A binder for this site on a bacterial phosphoesterase faces a mixed surface: it has to cover exposed hydrophobic side chains while accommodating the acids, bases and histidines between them. Burying the first kind is favorable, but burying the others costs energy unless they find polar partners.

Target sequence: MKIAIMSDSHDHVPHLRAAVLHCNAFGITMIIHCGDLISPFMLDELAAFNGPVHLIYGNNAGDQHLISQWCGTRFPTITHHGTFGAVEAAGRRLAFDHYPQLARGLASQGSFDVVCCGHNHMYKVEKIGNTLLVNPGELLGKDGQPTFCVIDCASLAAERVEVGAALGS

Starting design, a 77-residue minibinder: GRERAEEILRRLAEKAPEEYRKALLRYLDYIATGDFTEEELKEMYRSILPYFRKYYEMFDISEEELDRILDEVERAL

Predicted complex (target, then binder):
Amino acid sequence: MKIAIMSDSHDHVPHLRAAVLHCNAFGITMIIHCGDLISPFMLDELAAFNGPVHLIYGNNAGDQHLISQWCGTRFPTITHHGTFGAVEAAGRRLAFDHYPQLARGLASQGSFDVVCCGHNHMYKVEKIGNTLLVNPGELLGKDGQPTFCVIDCASLAAERVEVGAALGS
Amino acid sequence: GRERAEEILRRLAEKAPEEYRKALLRYLDYIATGDFTEEELKEMYRSILPYFRKYYEMFDISEEELDRILDEVERAL
């Protein structure tokens, strides 16, 4: 089972669309988006994924009322967890918090197999005890190449994926 | 240019119900005040126009009128 970890798309539709297209093409079965999705219209892009999406707020929460209202209703495959979330997938316990310092604290507790974050737009995969701490970088691509991370739940191997604009844009 | 396209989109946002209007205006403010290049801004505006068409009913105008407005936005970009 492969899970995509992404963050900090802001409202960059072409990059988010390219990331979702990759997920649908390459056998990804869950998306975790670690925040800084601003416009509720970006939920349309996430909803194009052929599987469940888990979403939290970042520091740039956008229109929190519409985003919360549309998740689980207009877009039944998208679950909004508020500011912190946790799920189980393929026997792995995953947590997500937008802020790297909070995520590092969670990883240090040893209660999760993977802890995901964002915020600082820096791709980094780090092992803390038996926990994998993942910052997937940014889909915005302002501070470098737009990226996300693919986790193989069986091995906990992490793959950095670089995205570009969708063809036909 | 972009300034004209943004002006048109702000006027269109005023036609939306209050909650959606707030979301649209925040989005436009974020883009306008962000550190984006001119080409990035054009790409971002162009990429979201289909959402305005998809959700035309929220603007309380005919689909035909919304299409004309959005065509003007595209021409201004």

Every structure and outcome here is a prediction, with no measured affinity behind it. Each variant is made from the best design so far, called the reference, and compared with it. Swaps are always in the binder.

Q: Binder S47, in helix 3, rests on target V13 and P14. Y55, in the following loop, contacts target F41 and R74 and hydrogen-bonds to D44. What does S47Y/Y55R do?

A: It ranks lower, and no reliable pose emerges. Crowding at 47 or loss of the ring at 55 could be responsible.

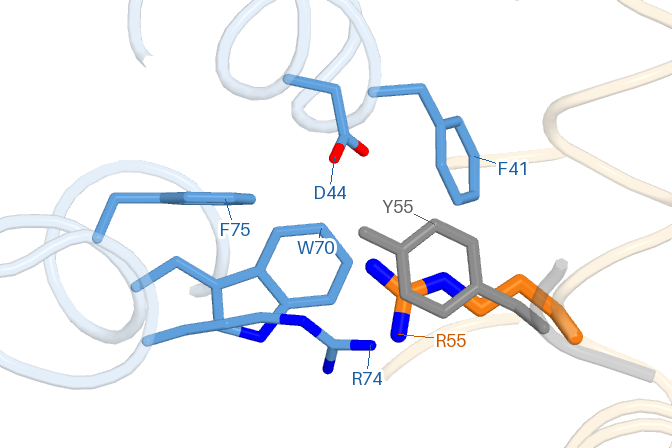
Y55R laid onto the reference pose, with the old side chain gray, the new one orange, and target residues including F41, D44 and R74 blue. Here and below, any dashes link polar atoms that lie close in one sampled model; the description keeps to bonds found in a majority of the models.

Q: Binder L24, in helix 2, touches target F41, and loop residue D35 touches target K142. How does L24F/D35E compare?

A: It ranks about the same, so the reference stays. F24 still meets F41, and the longer E35 forms a salt bridge with K142, which may be worth little in competition with water.

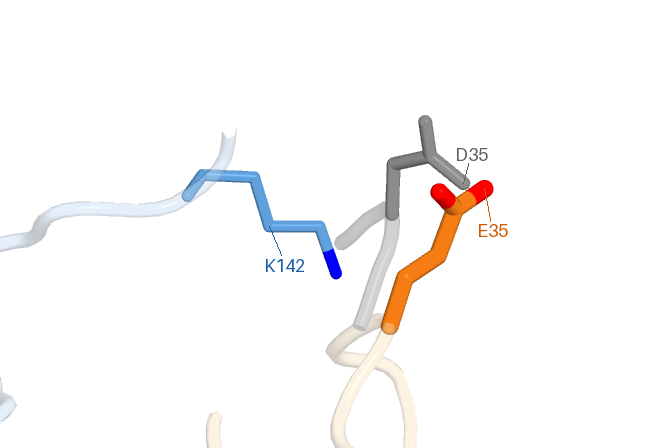
D35E beside target K142.

Q: Binder Y20, in helix 2, lies against target L66 and W70, and Y55 against target F41, D44 and R74. What follows from Y20N/Y55R?

A: The variant scores below the reference and cannot be placed with confidence. The earlier variant carrying Y55R behaves the same way, casting suspicion on that swap without isolating it.

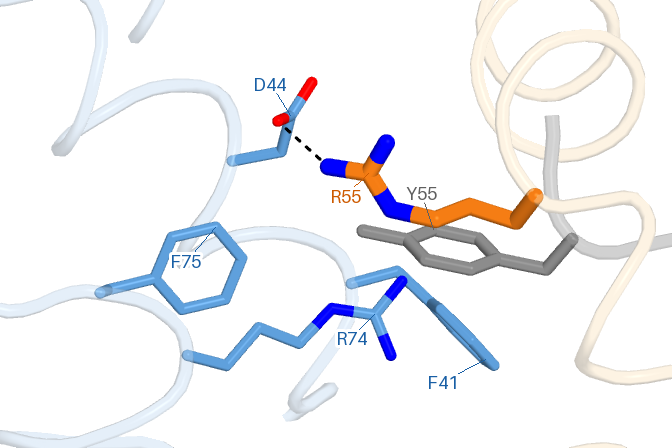
Y55R among target F41, D44, R74 and F75.

Q: In helix 2, binder R26 forms a salt bridge with target D63, while Y30 hydrogen-bonds to target H10 and touches I38. Where does R26K/Y30E rank?

A: It ranks higher and becomes the reference. K26 only grazes target N60, while E30 keeps a hydrogen bond to H10 and reaches target K142. The binder shifts, bringing its Y20 onto target S39 and F41. This new seating may outweigh the lost salt bridge.

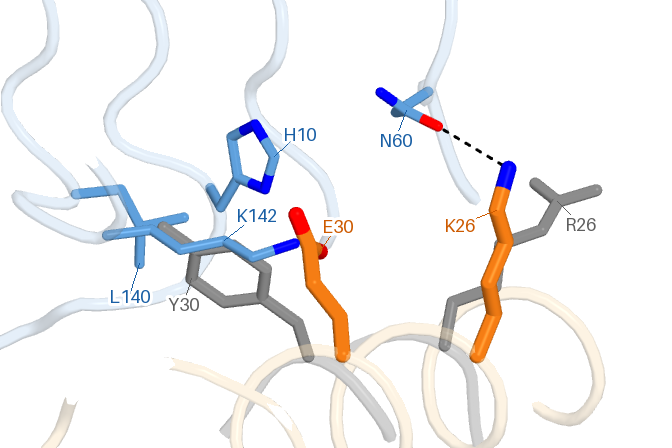
R26K/Y30E near target H10, N60 and K142, with the old binder laid onto the new pose.

Q: Binder Y27, in helix 2, contacts target H10, D11 and I38 and hydrogen-bonds to the backbone of D11 and H12. S47 sits on target V13 and P14. What happens with Y27S/S47M?

A: Predicted affinity rises, and both swaps are carried forward. S27 hydrogen-bonds to D11, M47 extends its contacts to target R17, and binder Y20 picks up target P40. A smaller residue at 27 may let the helix settle, or methionine may suit the nonpolar patch better than serine.

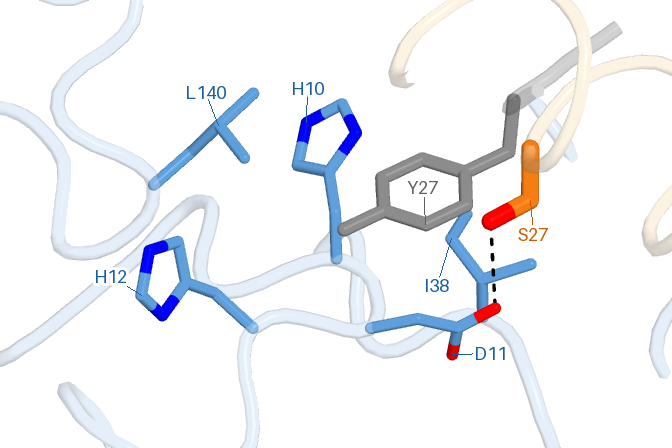
Y27S with target H10, D11, H12 and I38.

Q: Binder G34, in the loop after helix 2, scarcely reaches target K142, and M47 covers target V13, P14 and R17. How does G34F/M47A fare?

A: It ranks far higher and is the new reference. F34 lies against target L140 and K142, while A47 retains V13 and P14. Binder E19 gains a hydrogen bond to the backbone of target Q64, and the backbone of binder A23 gains one to target N60, although S27 and E30 lose theirs. The ring plausibly buries the leucine and the lysine's hydrocarbon stem, but the smaller residue at 47 may also help.

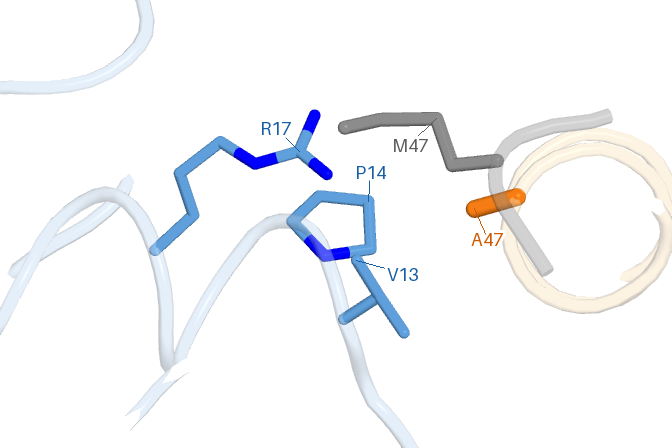
M47A beside target V13, P14 and R17.

Q: Binder K26 brushes target N59 and N60. Loop residue E57 leans on target W70 and forms a salt bridge with R74. What is the effect of K26R/E57D?

A: Predicted affinity falls sharply. R26 hydrogen-bonds to N60 and touches target G62, but D57 has no lasting contact. The pose moves, and binder E19 and Y20 lose their hydrogen bonds to the target's Q64 backbone and S39. Both charges are preserved, so reach and shape probably matter: aspartate may be too short.

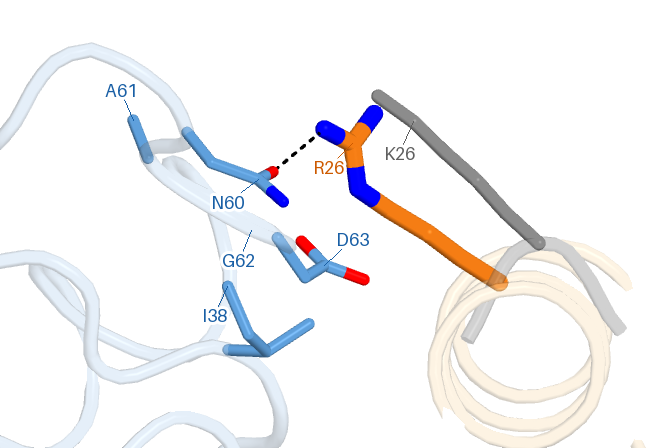
K26R near target N60, G62 and D63, with the old binder laid onto the new pose.

Q: Binder E30 now makes only slight contact with target H10, and M44, in helix 3, rests on target H12. What about E30R/M44L?

A: This variant ranks far worse. The new side chains keep much the same contacts, so these do not explain the drop. The binder does shift, again losing those E19 and Y20 hydrogen bonds.

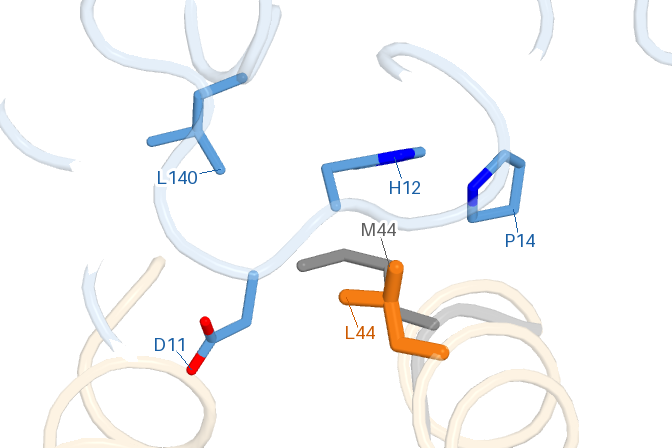
M44L with target D11, H12, P14 and L140.

Q: Binder loop residue F36 covers target L140, G141 and K142. Y51, in helix 3, spans target V13, F41, D44 and E45, hydrogen-bonding to E45. How does F36W/Y51N rank?

A: It scores far below the reference. In a shifted pose, W36 trades G141 for target H12, and N51 retains only F41. Asparagine seems too small to replace the tyrosine, though the bulkier tryptophan may share the blame.

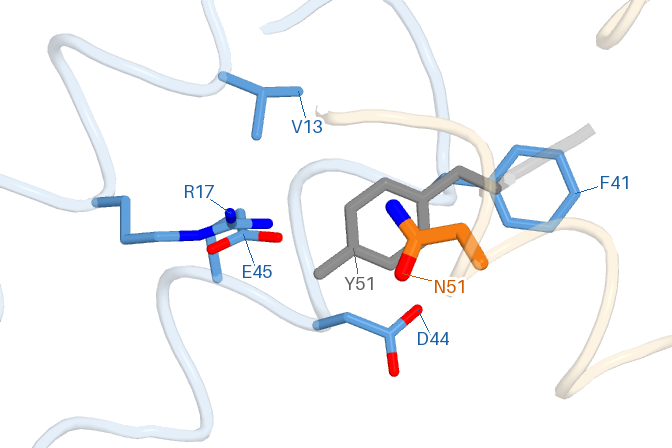
Y51N among target V13, F41, D44 and E45.

Q: Binder loop residue F34 lies against target L140 and K142, and M44, in helix 3, against target H12. How does F34S/M44F fare?

A: It ranks lower than the reference. S34 loses L140 and hardly reaches K142, while F44 stays on H12. Binder K26 and E30 gain hydrogen bonds to target N60 and H10, but E19 and the A23 backbone lose theirs to the target's Q64 backbone and N60. Serine probably leaves bare the nonpolar surface that the ring covers, though the added bulk at 44 may also count.

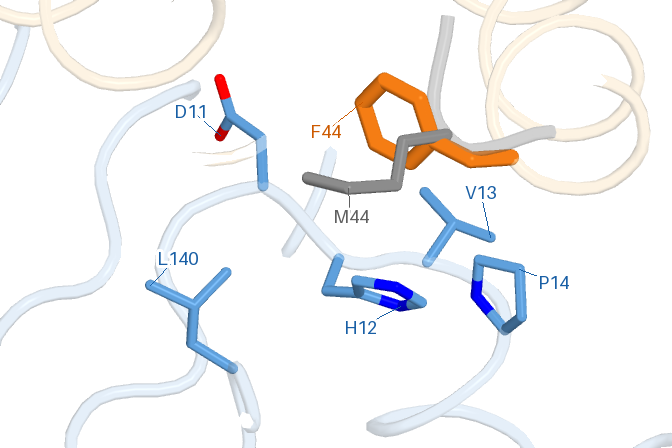
M44F with target D11, H12, V13, P14 and L140.

Q: Binder L24 lightly touches target D11, I38 and S39, as E30 does target H10. What comes of L24Q/E30N?

A: It ranks far lower. Q24 hydrogen-bonds to S39, and N30 hydrogen-bonds to H10 and touches I38. However, binder Y20 loses its own bond to S39, and E19 its bond to the backbone of target Q64. The new polar contacts may simply displace more useful ones.

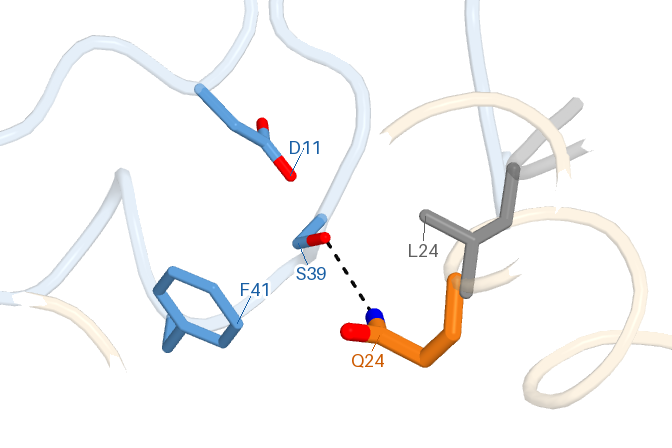
L24Q beside target D11, S39 and F41.

Q: Binder E19, in helix 2, hydrogen-bonds to target Q64 but sits near the like charge of target D63. E43, in helix 3, grazes target P14. What does E19K/E43D do?

A: Predicted affinity falls steeply. K19 only skims target D63 and L66, D43 remains marginal, and the pose shifts, taking binder Y20 off target S39 and P40. The bonds to Q64 may be worth more than relief from charge repulsion.

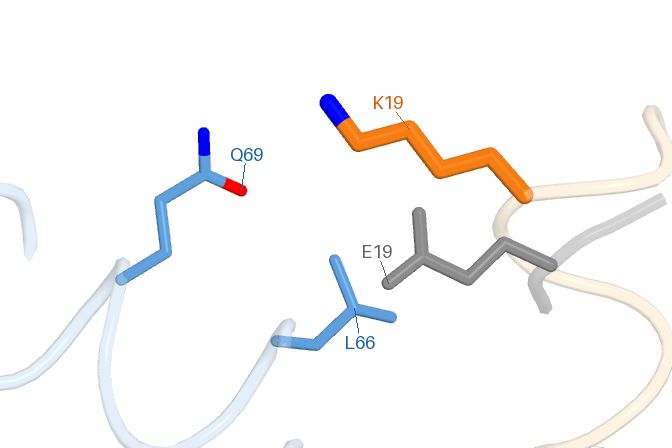
E19K near target L66 and Q69, with the old binder laid onto the new pose.

Q: Binder Y51 and Y55 both touch target F41, and they hydrogen-bond to target E45 and D44 respectively. How does Y51N/Y55D compare?

A: It ranks far worse, with no dependable pose. The likely costs are uncovering F41 and placing an acid beside D44.

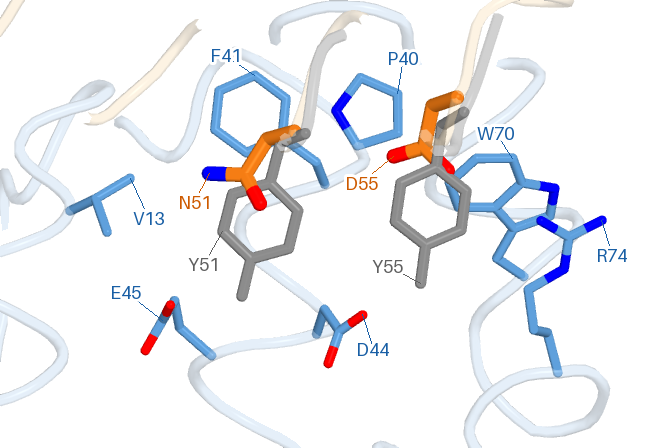
Y51N/Y55D laid onto the reference pose, with target F41, D44, E45 and W70.

Q: Binder L24 has only glancing contacts with target D11, I38 and S39, whereas loop residue M58 nestles against target P40, F41 and L66. Where does L24N/M58N rank?

A: It scores far below the reference. N24 just reaches F41, N58 holds no stable contact, and the binder moves. A short amide is probably a poor substitute for methionine on this hydrophobic patch, although the swap at 24 may contribute.

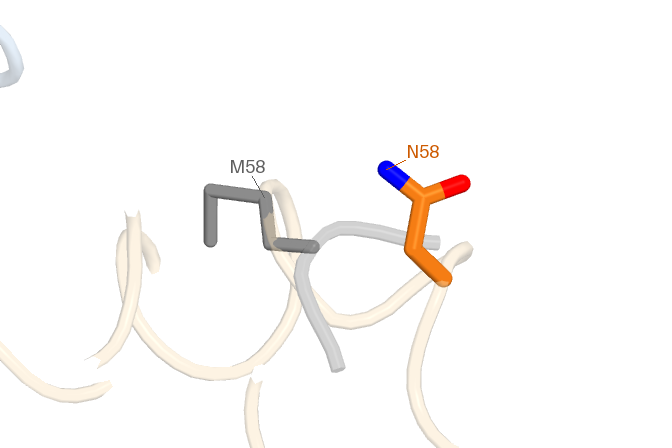
M58N, with the old binder laid onto the new pose and no target residue near enough to draw.

Q: Binder E30 brushes target H10, and Y51 lies across target V13, F41, D44 and E45. What happens with E30Q/Y51K?

A: The variant ranks far lower. Q30 hydrogen-bonds to H10 and touches target I38, while K51 forms salt bridges with D44 and E45 and a hydrogen bond to the F41 backbone. Yet the pose shifts, and binder E19 and Y20 lose hydrogen bonds. Charge pairing apparently cannot repay the missing ring and altered seating.

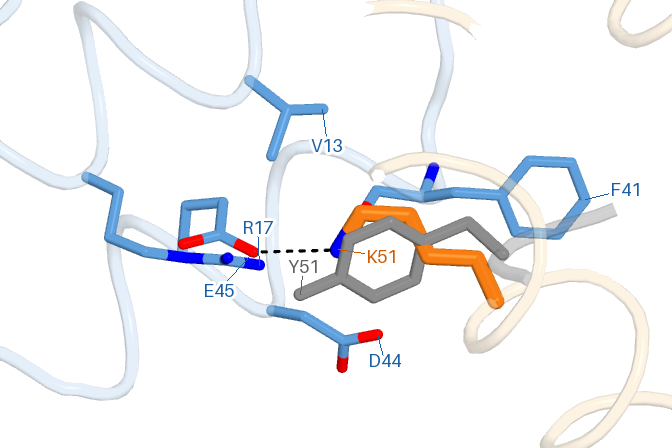
Y51K among target V13, F41, D44 and E45.

The best design overall is the reference established by G34F/M47A. It differs from the start by R26K/Y27S/Y30E/G34F/S47A, ranks far higher, and has a confidently predicted interface.

Final sequence: GRERAEEILRRLAEKAPEEYRKALLKSLDEIATFDFTEEELKEMYRAILPYFRKYYEMFDISEEELDRILDEVERAL

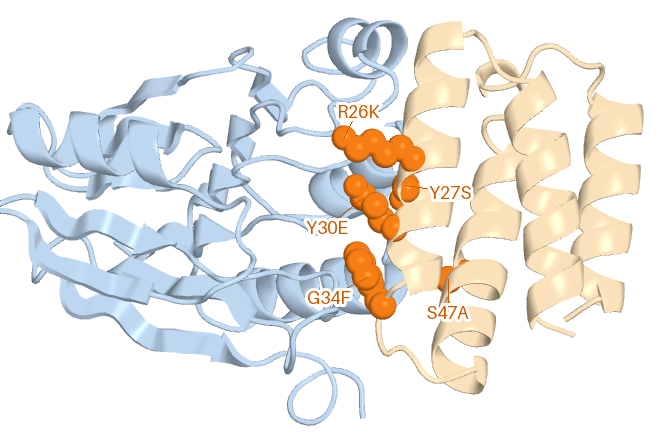
The final complex, with the target pale blue, the binder pale orange, and side chains that differ from the start as orange spheres.

The predictions favor a binder that surrounds target F41 with aromatic and hydrophobic side chains, here I48, Y51, F52, Y55 and M58. Tyrosine suits 51 and 55, offering both a ring and a hydrogen bond to target E45 or D44. Nearby, binder K54 and a full-length glutamate at 57 pair with target D44 and R74. Phenylalanines at 34 and 36 cover target L140 and K142, M44 rests on target H12, and small residues fit at 27 and 47. Along helix 2, E19, Y20 and the A23 backbone hydrogen-bond to target Q64, S39 and N60 respectively.

Because the swaps come in pairs, these preferences are inferences. The predictions disfavor short polar or charged replacements for the rings at 20, 34, 51 and 55 and for M58, as well as charge reversal at 19. They also argue against adding a local hydrogen bond or salt bridge at the expense of the contacts made by E19 and Y20.